# A nanobody against an acyl carrier protein

The target was the acyl carrier protein of Photorhabdus luminescens.

Target sequence: MNQLEIVARESLVASLTISITAQAISLQENMSDAYGLTSLNKVLFITSLCNKMKIDLSRFTEDDLENMRTLGNVIDILSAHAAT

Starting nanobody, numbered sequentially along the chain: QVQLQESGGGLVQAGGSLRLSCAASGHTFSIIAMGWFRQAPGKEREFVGAIASRFGVTSYADSVKDRFTISRDNAKNTVYLEMNNLKPEDTAVYYCAARTDVNRYSGGGLEPDYWGQGTQVTVSS

In silico complex, binder last:
């Protein structure tokens, strides 16, 4: 498991109101439907994750955030931006 | 360190309007959300609303939804709470709060790291 996935799982868990372990998070589940992630908490989660991974958040739009429906989407989108 | 200073509190008649301001200073670049809480005498402090530093996403408590509006002036590092159609039950000390990007494992929502001193809002009938 790479560092981006580890930090993403931990950051998501920290942004949820339910009790769940980082290992129990599915990369394929919709985060709002499965885990109750609110729009505000989603923005806070992505902001925290990008800051920890030193990814420039200013490169993303509101539409990019809407496409981050699953944790797998988040990891894939951020990995693509981290690559030159 | 982040310092928060509220202003704009006071006495207002029911049905009236009031605008609170919260100016942030210090390490303001680390702030990821700002918001407002309130505490009436003998009650627990309650969430009023918050705004994220990016994308302008807001969240409000149900009791104030459609009456209160949060906005942010990023150039001034200032957050505003515009309160309309005020009711006596809105009487409380209003606290500005900020969350920074820290490595924390806590419940979601605005989990403040910094608090202002509070400003009194009194709504008379």
């Amino acid at each position: 498991m790479n560092q981006l996935e580890i930090v993403a799982r931990e950051s998501l868990v920290a942004s949820l109101t339910i009790s769940i372990t980082a290992q129990a998070i599915s990369l394929q589940e919709n985060m709002s439907d499965a885990y109750g992630l609110t729009s505000l908490n989603k923005v806070l989660f992505i902001t925290s994750l990008c800051n920890k991974m030193k990814i420039d958040l200013s490169r993303f739009t509101e539409d990019d955030l809407e496409n981050m429906r699953t944790l797998g989407n988040v990891i894939d989108i951020l990995s693509a931006h981290a690559a030159t | 360190q982040v310092q928060l200073q509220e202003s704009g509190g006071g006495l207002v008649q029911a049905g009236g309007s009031l605008r609170l301001s919260c100016a942030a200073s210090g390490h303001t670049f680390s702030i990821i959300a700002m918001g407002w809480f309130r505490q009436a005498p003998g009650k627990e402090r309650e969430f009023v609303g918050a705004i994220a530093s990016r994308f302008g996403v807001t969240s409000y408590a149900d009791s104030v939804k459609d009456r209160f509006t949060i906005s942010r002036d990023n150039a001034k590092n200032t957050v505003y709470l515009e309160m309309n159609n005020l009711k006596p039950e809105d009487t409380a000390v209003y606290y500005c709060a900020a969350r920074t990007d820290v490595n924390r494992y806590s419940g979601g929502g605005l989990e403040p790291d910094y608090w202002g001193q509070g400003t009194q809002v009194t709504v008379s009938s």

All structures and binding effects here were computed, not measured, and may be mistaken.

## CDR2 and CDR3 along the target's helices

The first step, F55M/D101S in the nanobody, brought a large predicted loss. In CDR2, F55 had rested against target L57, F60, T61, E62 and L65, while D101 in CDR3 had hydrogen-bonded to target N51. The variant could not be placed reliably, so neither mutation could be singled out. The starting design remained the current lead.

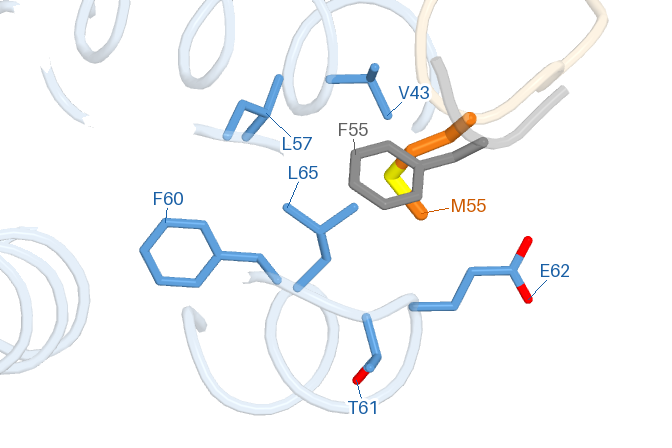
F55M on the earlier design's pose near target L57, F60, E62 and L65, with the old side chain gray, the new one orange and target residues blue. Each close-up shows one of several predicted models, with close polar atoms joined by dashes; the text follows the consensus of the predictions, so the two can differ.

G109Q left predicted affinity essentially unchanged and was not kept. This CDR3 glycine had only grazed target N41, and glutamine found no lasting partner. Binder F55 lost its contact with target E62, at no evident net cost.

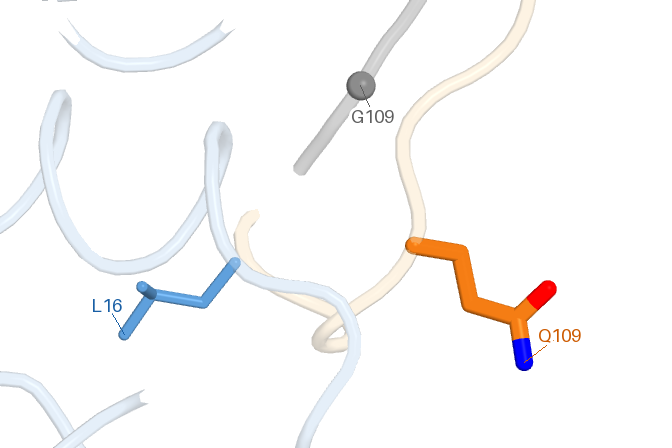
G109Q near target L16, with the old binder laid onto the new pose.

V102P was strongly favored by the calculation and became the current lead. Valine had made no persistent contact from this CDR3 position, whereas proline lay against target T47 and N51 and its backbone hydrogen-bonded to target S48. Proline restricts backbone rotation, so it may have held the loop in a shape suited to this helix.

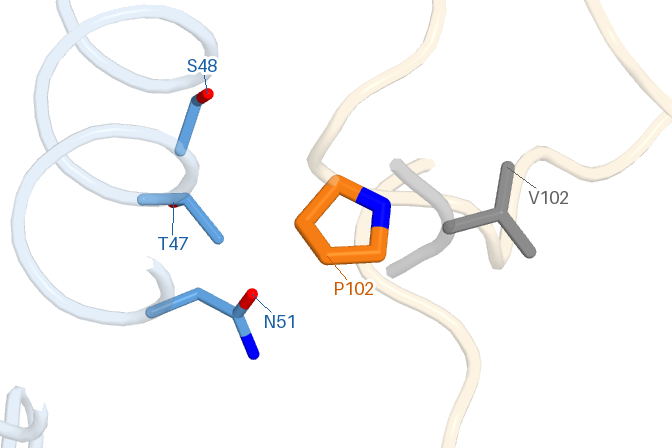
V102P beside target T47, S48 and N51, with the old binder laid onto the new pose.

## Around target T38, L40 and L44

R99Q, near the base of CDR3, was predicted to impair binding and was set aside. Arginine and glutamine both merely brushed target L44, which explained little. Farther along the loop, binder N103 lost contact with target K52, hinting at an indirect effect.

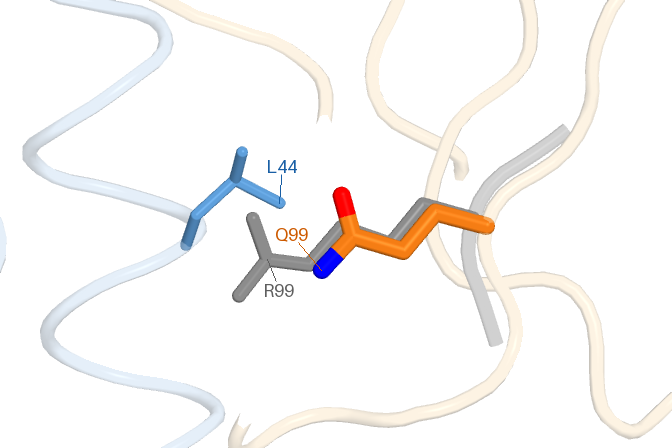
R99Q near target L44.

With S59E/R99Q, the modelled interface improved, and both mutations entered the current lead. Serine at CDR2 position 59 had touched only target L40. The longer glutamate kept that contact and reached target T38, whose hydroxyl is a natural hydrogen-bond partner for a carboxylate. Binder R104 also gained a hydrogen bond to target N41 and contacts with A14 and L44, although binder N103 and Y105 each lost a contact. Since R99Q alone had been disfavored, the gain pointed to S59E.

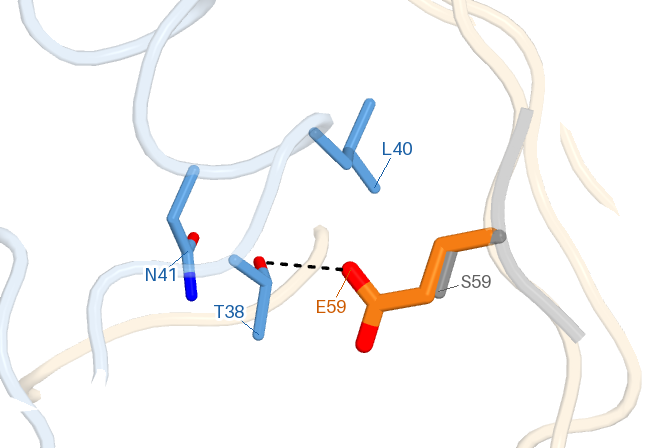
S59E with target T38, L40 and N41.

Predicted affinity was much lower for E59S/G108Y. Serine gave up the hydrogen bond to target T38, and binder R104 let go of target A14, N41 and L44. In CDR3, G108 had lain loosely beside target A14, S15, L16 and N41, but the bulky tyrosine only skimmed N41. A new backbone hydrogen bond from binder G107 to N41 apparently did not compensate.

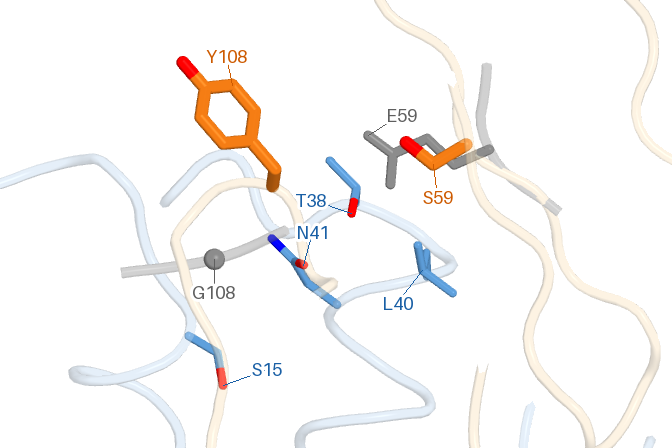
E59S/G108Y with target S15, T38, L40 and N41.

## CDR2 and the surface from V43 to L65

The next step, R54I/G108Y, was also strongly disfavored by the calculation. Binder R54 had hydrogen-bonded to the backbone of target L57 and leaned on S58. Isoleucine offered nonpolar contact with target V43 and L57, but its side chain cannot donate a hydrogen bond. Y108 found no stable partner, and binder R104 lost target A14 and S48. Either mutation could have contributed.

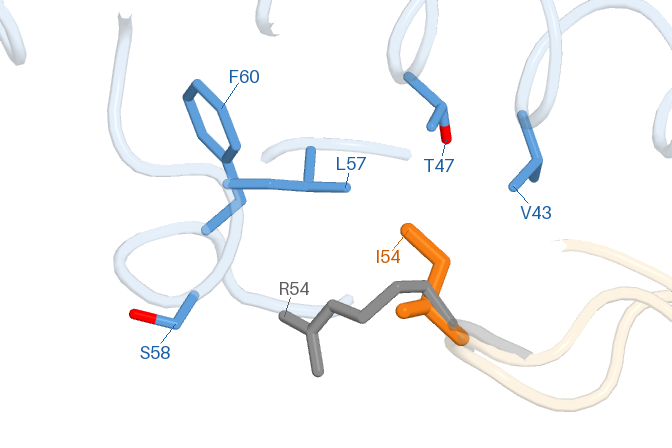
R54I with target V43, L57 and S58.

A50Y/F55Y made the modelled interface deteriorate sharply. Y50 pressed against target L40, which alanine had hardly reached, while Y55 kept most of the phenylalanine's neighbors but lost target F60. The nanobody shifted, costing binder V57 its contacts with target S39 and V43, and E59 its bond to target T38. Added bulk may have displaced CDR2, despite new contacts in CDR3.

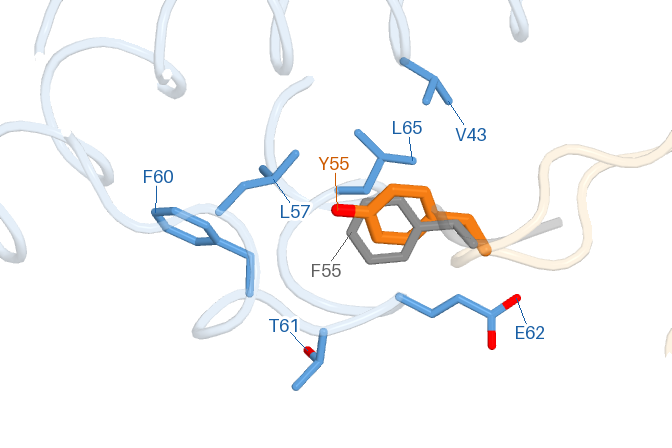
F55Y with target V43, F60, T61, E62 and L65.

A predicted loss followed A50N/V57I. Asparagine, like alanine, scarcely met target L40. Binder V57 had nestled among target S39, L40 and V43, but the larger isoleucine met L65 instead as the pose moved. Binder E59 traded its bond to target T38 for one to the S39 backbone, and R54 lost contact with target L57. The valine site may have had little room to spare.

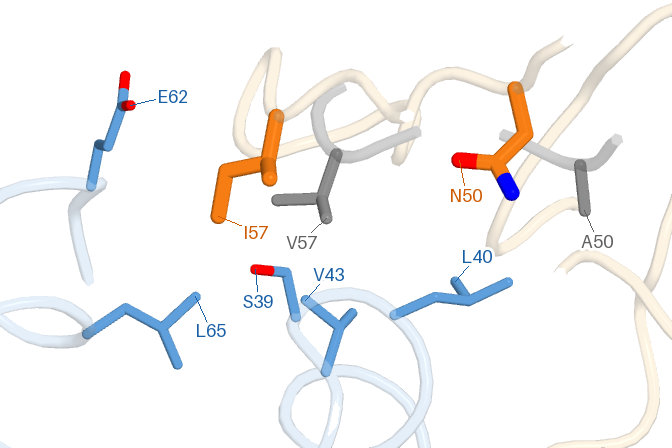
V57I/A50N with target S39, L40, V43 and L65.

## CDR3 between target A14 and N51

The calculation disfavored R104N/G109Y. The long binder arginine had spanned target A14, L44 and S48 and hydrogen-bonded to S15 and N41, whereas the shorter asparagine made only glancing contacts. Y109 lacked the backbone hydrogen bond that glycine made to target N41 in the current lead. Binder E59 also left target T38, so several losses coincided.

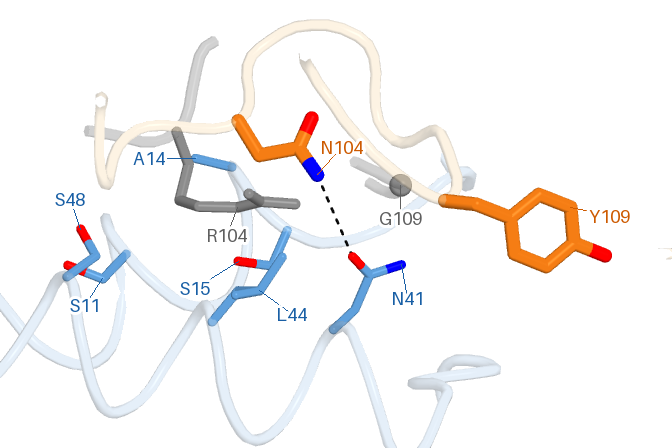
R104N/G109Y with target A14, S15, N41, L44 and S48.

G108Y on its own was predicted to impair binding. Tyrosine settled against target T17 in place of glycine's light contacts with A14, S15, L16 and N41. The loop probably needed glycine's small size or backbone freedom here. This loss was milder than those of the earlier pairs, suggesting that E59S and R54I had each added a cost.

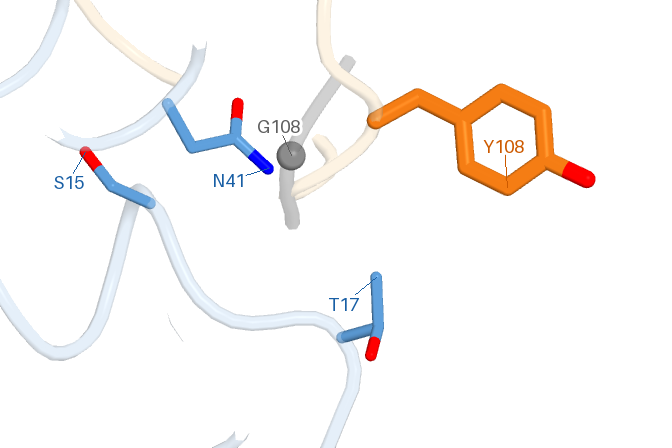
G108Y with target S15, T17 and N41.

For V57A/P102L, predicted affinity was lower. Alanine still touched target S39 and V43 but no longer reached L40. Leucine preserved the backbone bond to target S48 and the contact with N51, yet binder R104 lost target S48 and G109 lost its bond to target N41. A smaller nonpolar contact, a looser CDR3 or both could have been responsible.

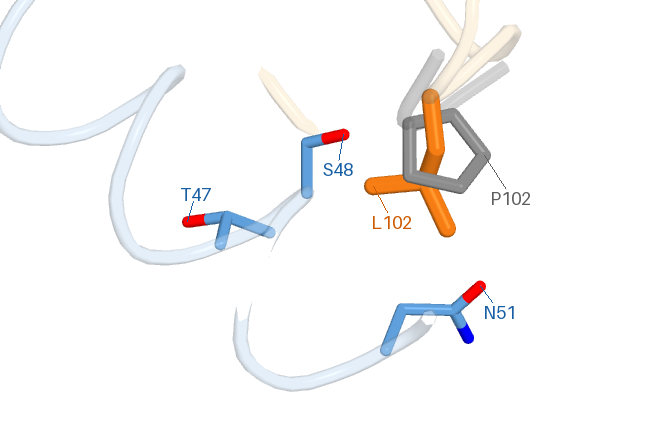
P102L with target T47, S48 and N51.

Reverting two positions with E59S/P102V produced a large predicted loss. Serine again fell short of target T38, and binder R104 again lost target A14, N41 and L44. Valine retained the backbone bond to target S48, so that bond did not require proline. Proline's earlier advantage more plausibly lay in shaping the loop.

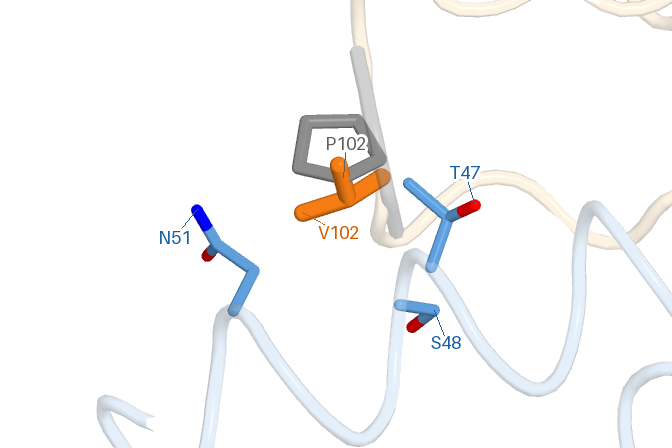
P102V with target T47, S48 and N51.

## Across both loops

A52N/N103G was predicted to impair binding severely. Binder A52 had sat against the nonpolar target V43, while N103 had only lightly touched target S48 and K52. No dependable pose emerged to explain the result. Crowding V43 with a polar amide and making CDR3 more flexible were both possible causes.

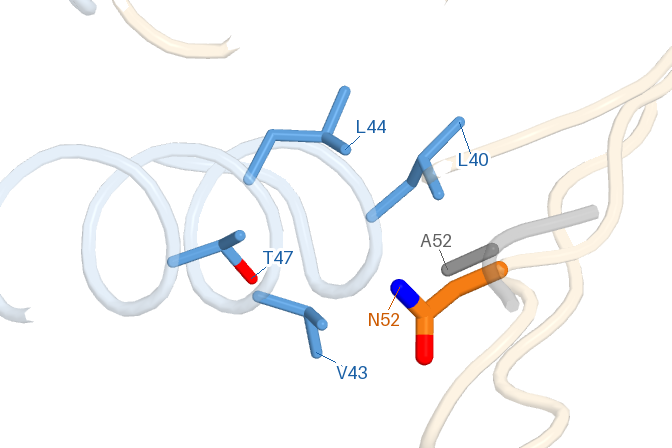
A52N with target L40, V43, L44 and T47.

The modelled interface deteriorated markedly with E59S/G108N. Asparagine at 108 only brushed target N41, and the bond from position 59 to target T38 disappeared. As in every E59S variant, binder R104 lost target A14, N41 and L44, suggesting that E59 helped seat the nanobody so that CDR3 could engage.

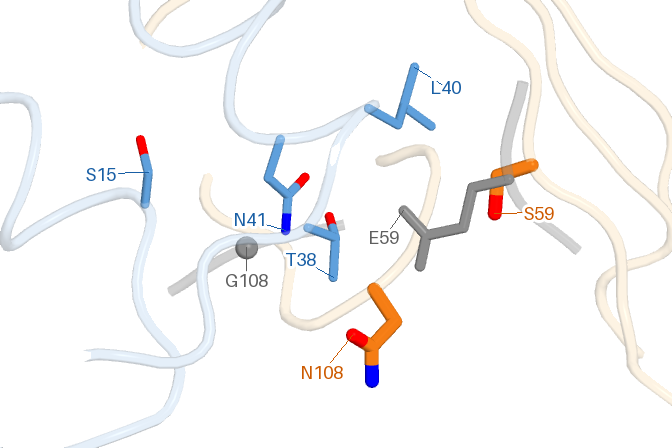
E59S/G108N with target S15, T38, L40 and N41.

F55N/G108W gave a large predicted loss. The small, polar asparagine retained only faint contact with target V43, E62 and L65, where phenylalanine had covered a broad patch, and tryptophan hardly engaged the target. Binder V57 and R104 lost contacts too. Even a new salt bridge between binder R54 and target E62 did not offset the combined changes.

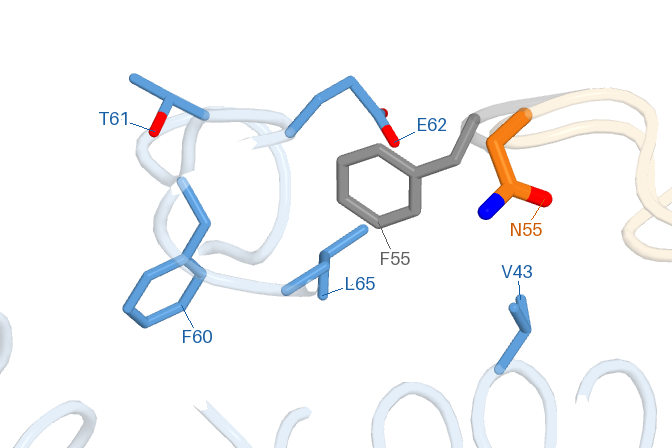
F55N with target V43, F60, T61, E62 and L65.

## What the target asks of a binder

The best design carried S59E/R99Q/V102P and was predicted to bind far better than the starting nanobody.

Final sequence: QVQLQESGGGLVQAGGSLRLSCAASGHTFSIIAMGWFRQAPGKEREFVGAIASRFGVTEYADSVKDRFTISRDNAKNTVYLEMNNLKPEDTAVYYCAAQTDPNRYSGGGLEPDYWGQGTQVTVSS

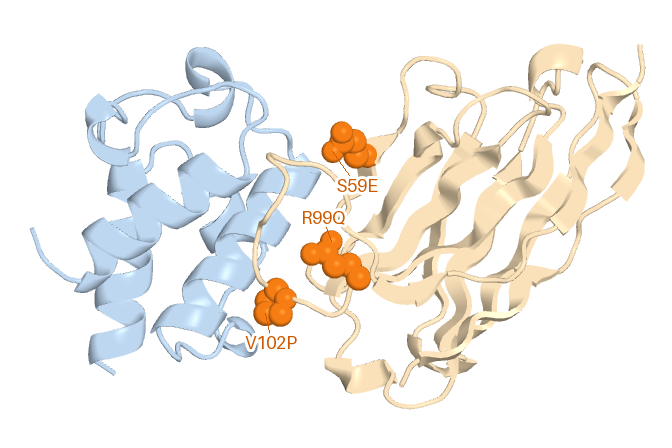
The final complex, with the target pale blue, the binder pale orange and side chains that differ from the start as orange spheres.

The predictions favor a close-fitting, largely nonpolar center: binder I32 against target L44 and T47, a small A52 against V43, V57 among S39, L40 and V43, and the F55 ring across V43, F60 and L65. Around it they favor long polar side chains, with binder E59 reaching target T38, R54 the L57 backbone, and R104 both S15 and N41. In CDR3 they favor proline at 102 beside target S48 and N51, and a glycine-rich stretch from 107 to 109 whose backbone bonds to target A14, T17 and N41.

Support was clearest for P102, E59 and G108. The preferences at 52, 54, 55, 57 and 104 rested on paired mutations, I32 was never varied, and Q99 was carried along without evidence of benefit. The calculations argue against bulk at 108, shortening the polar side chains that reach the target, and adding a contact at the price of shifting the pose.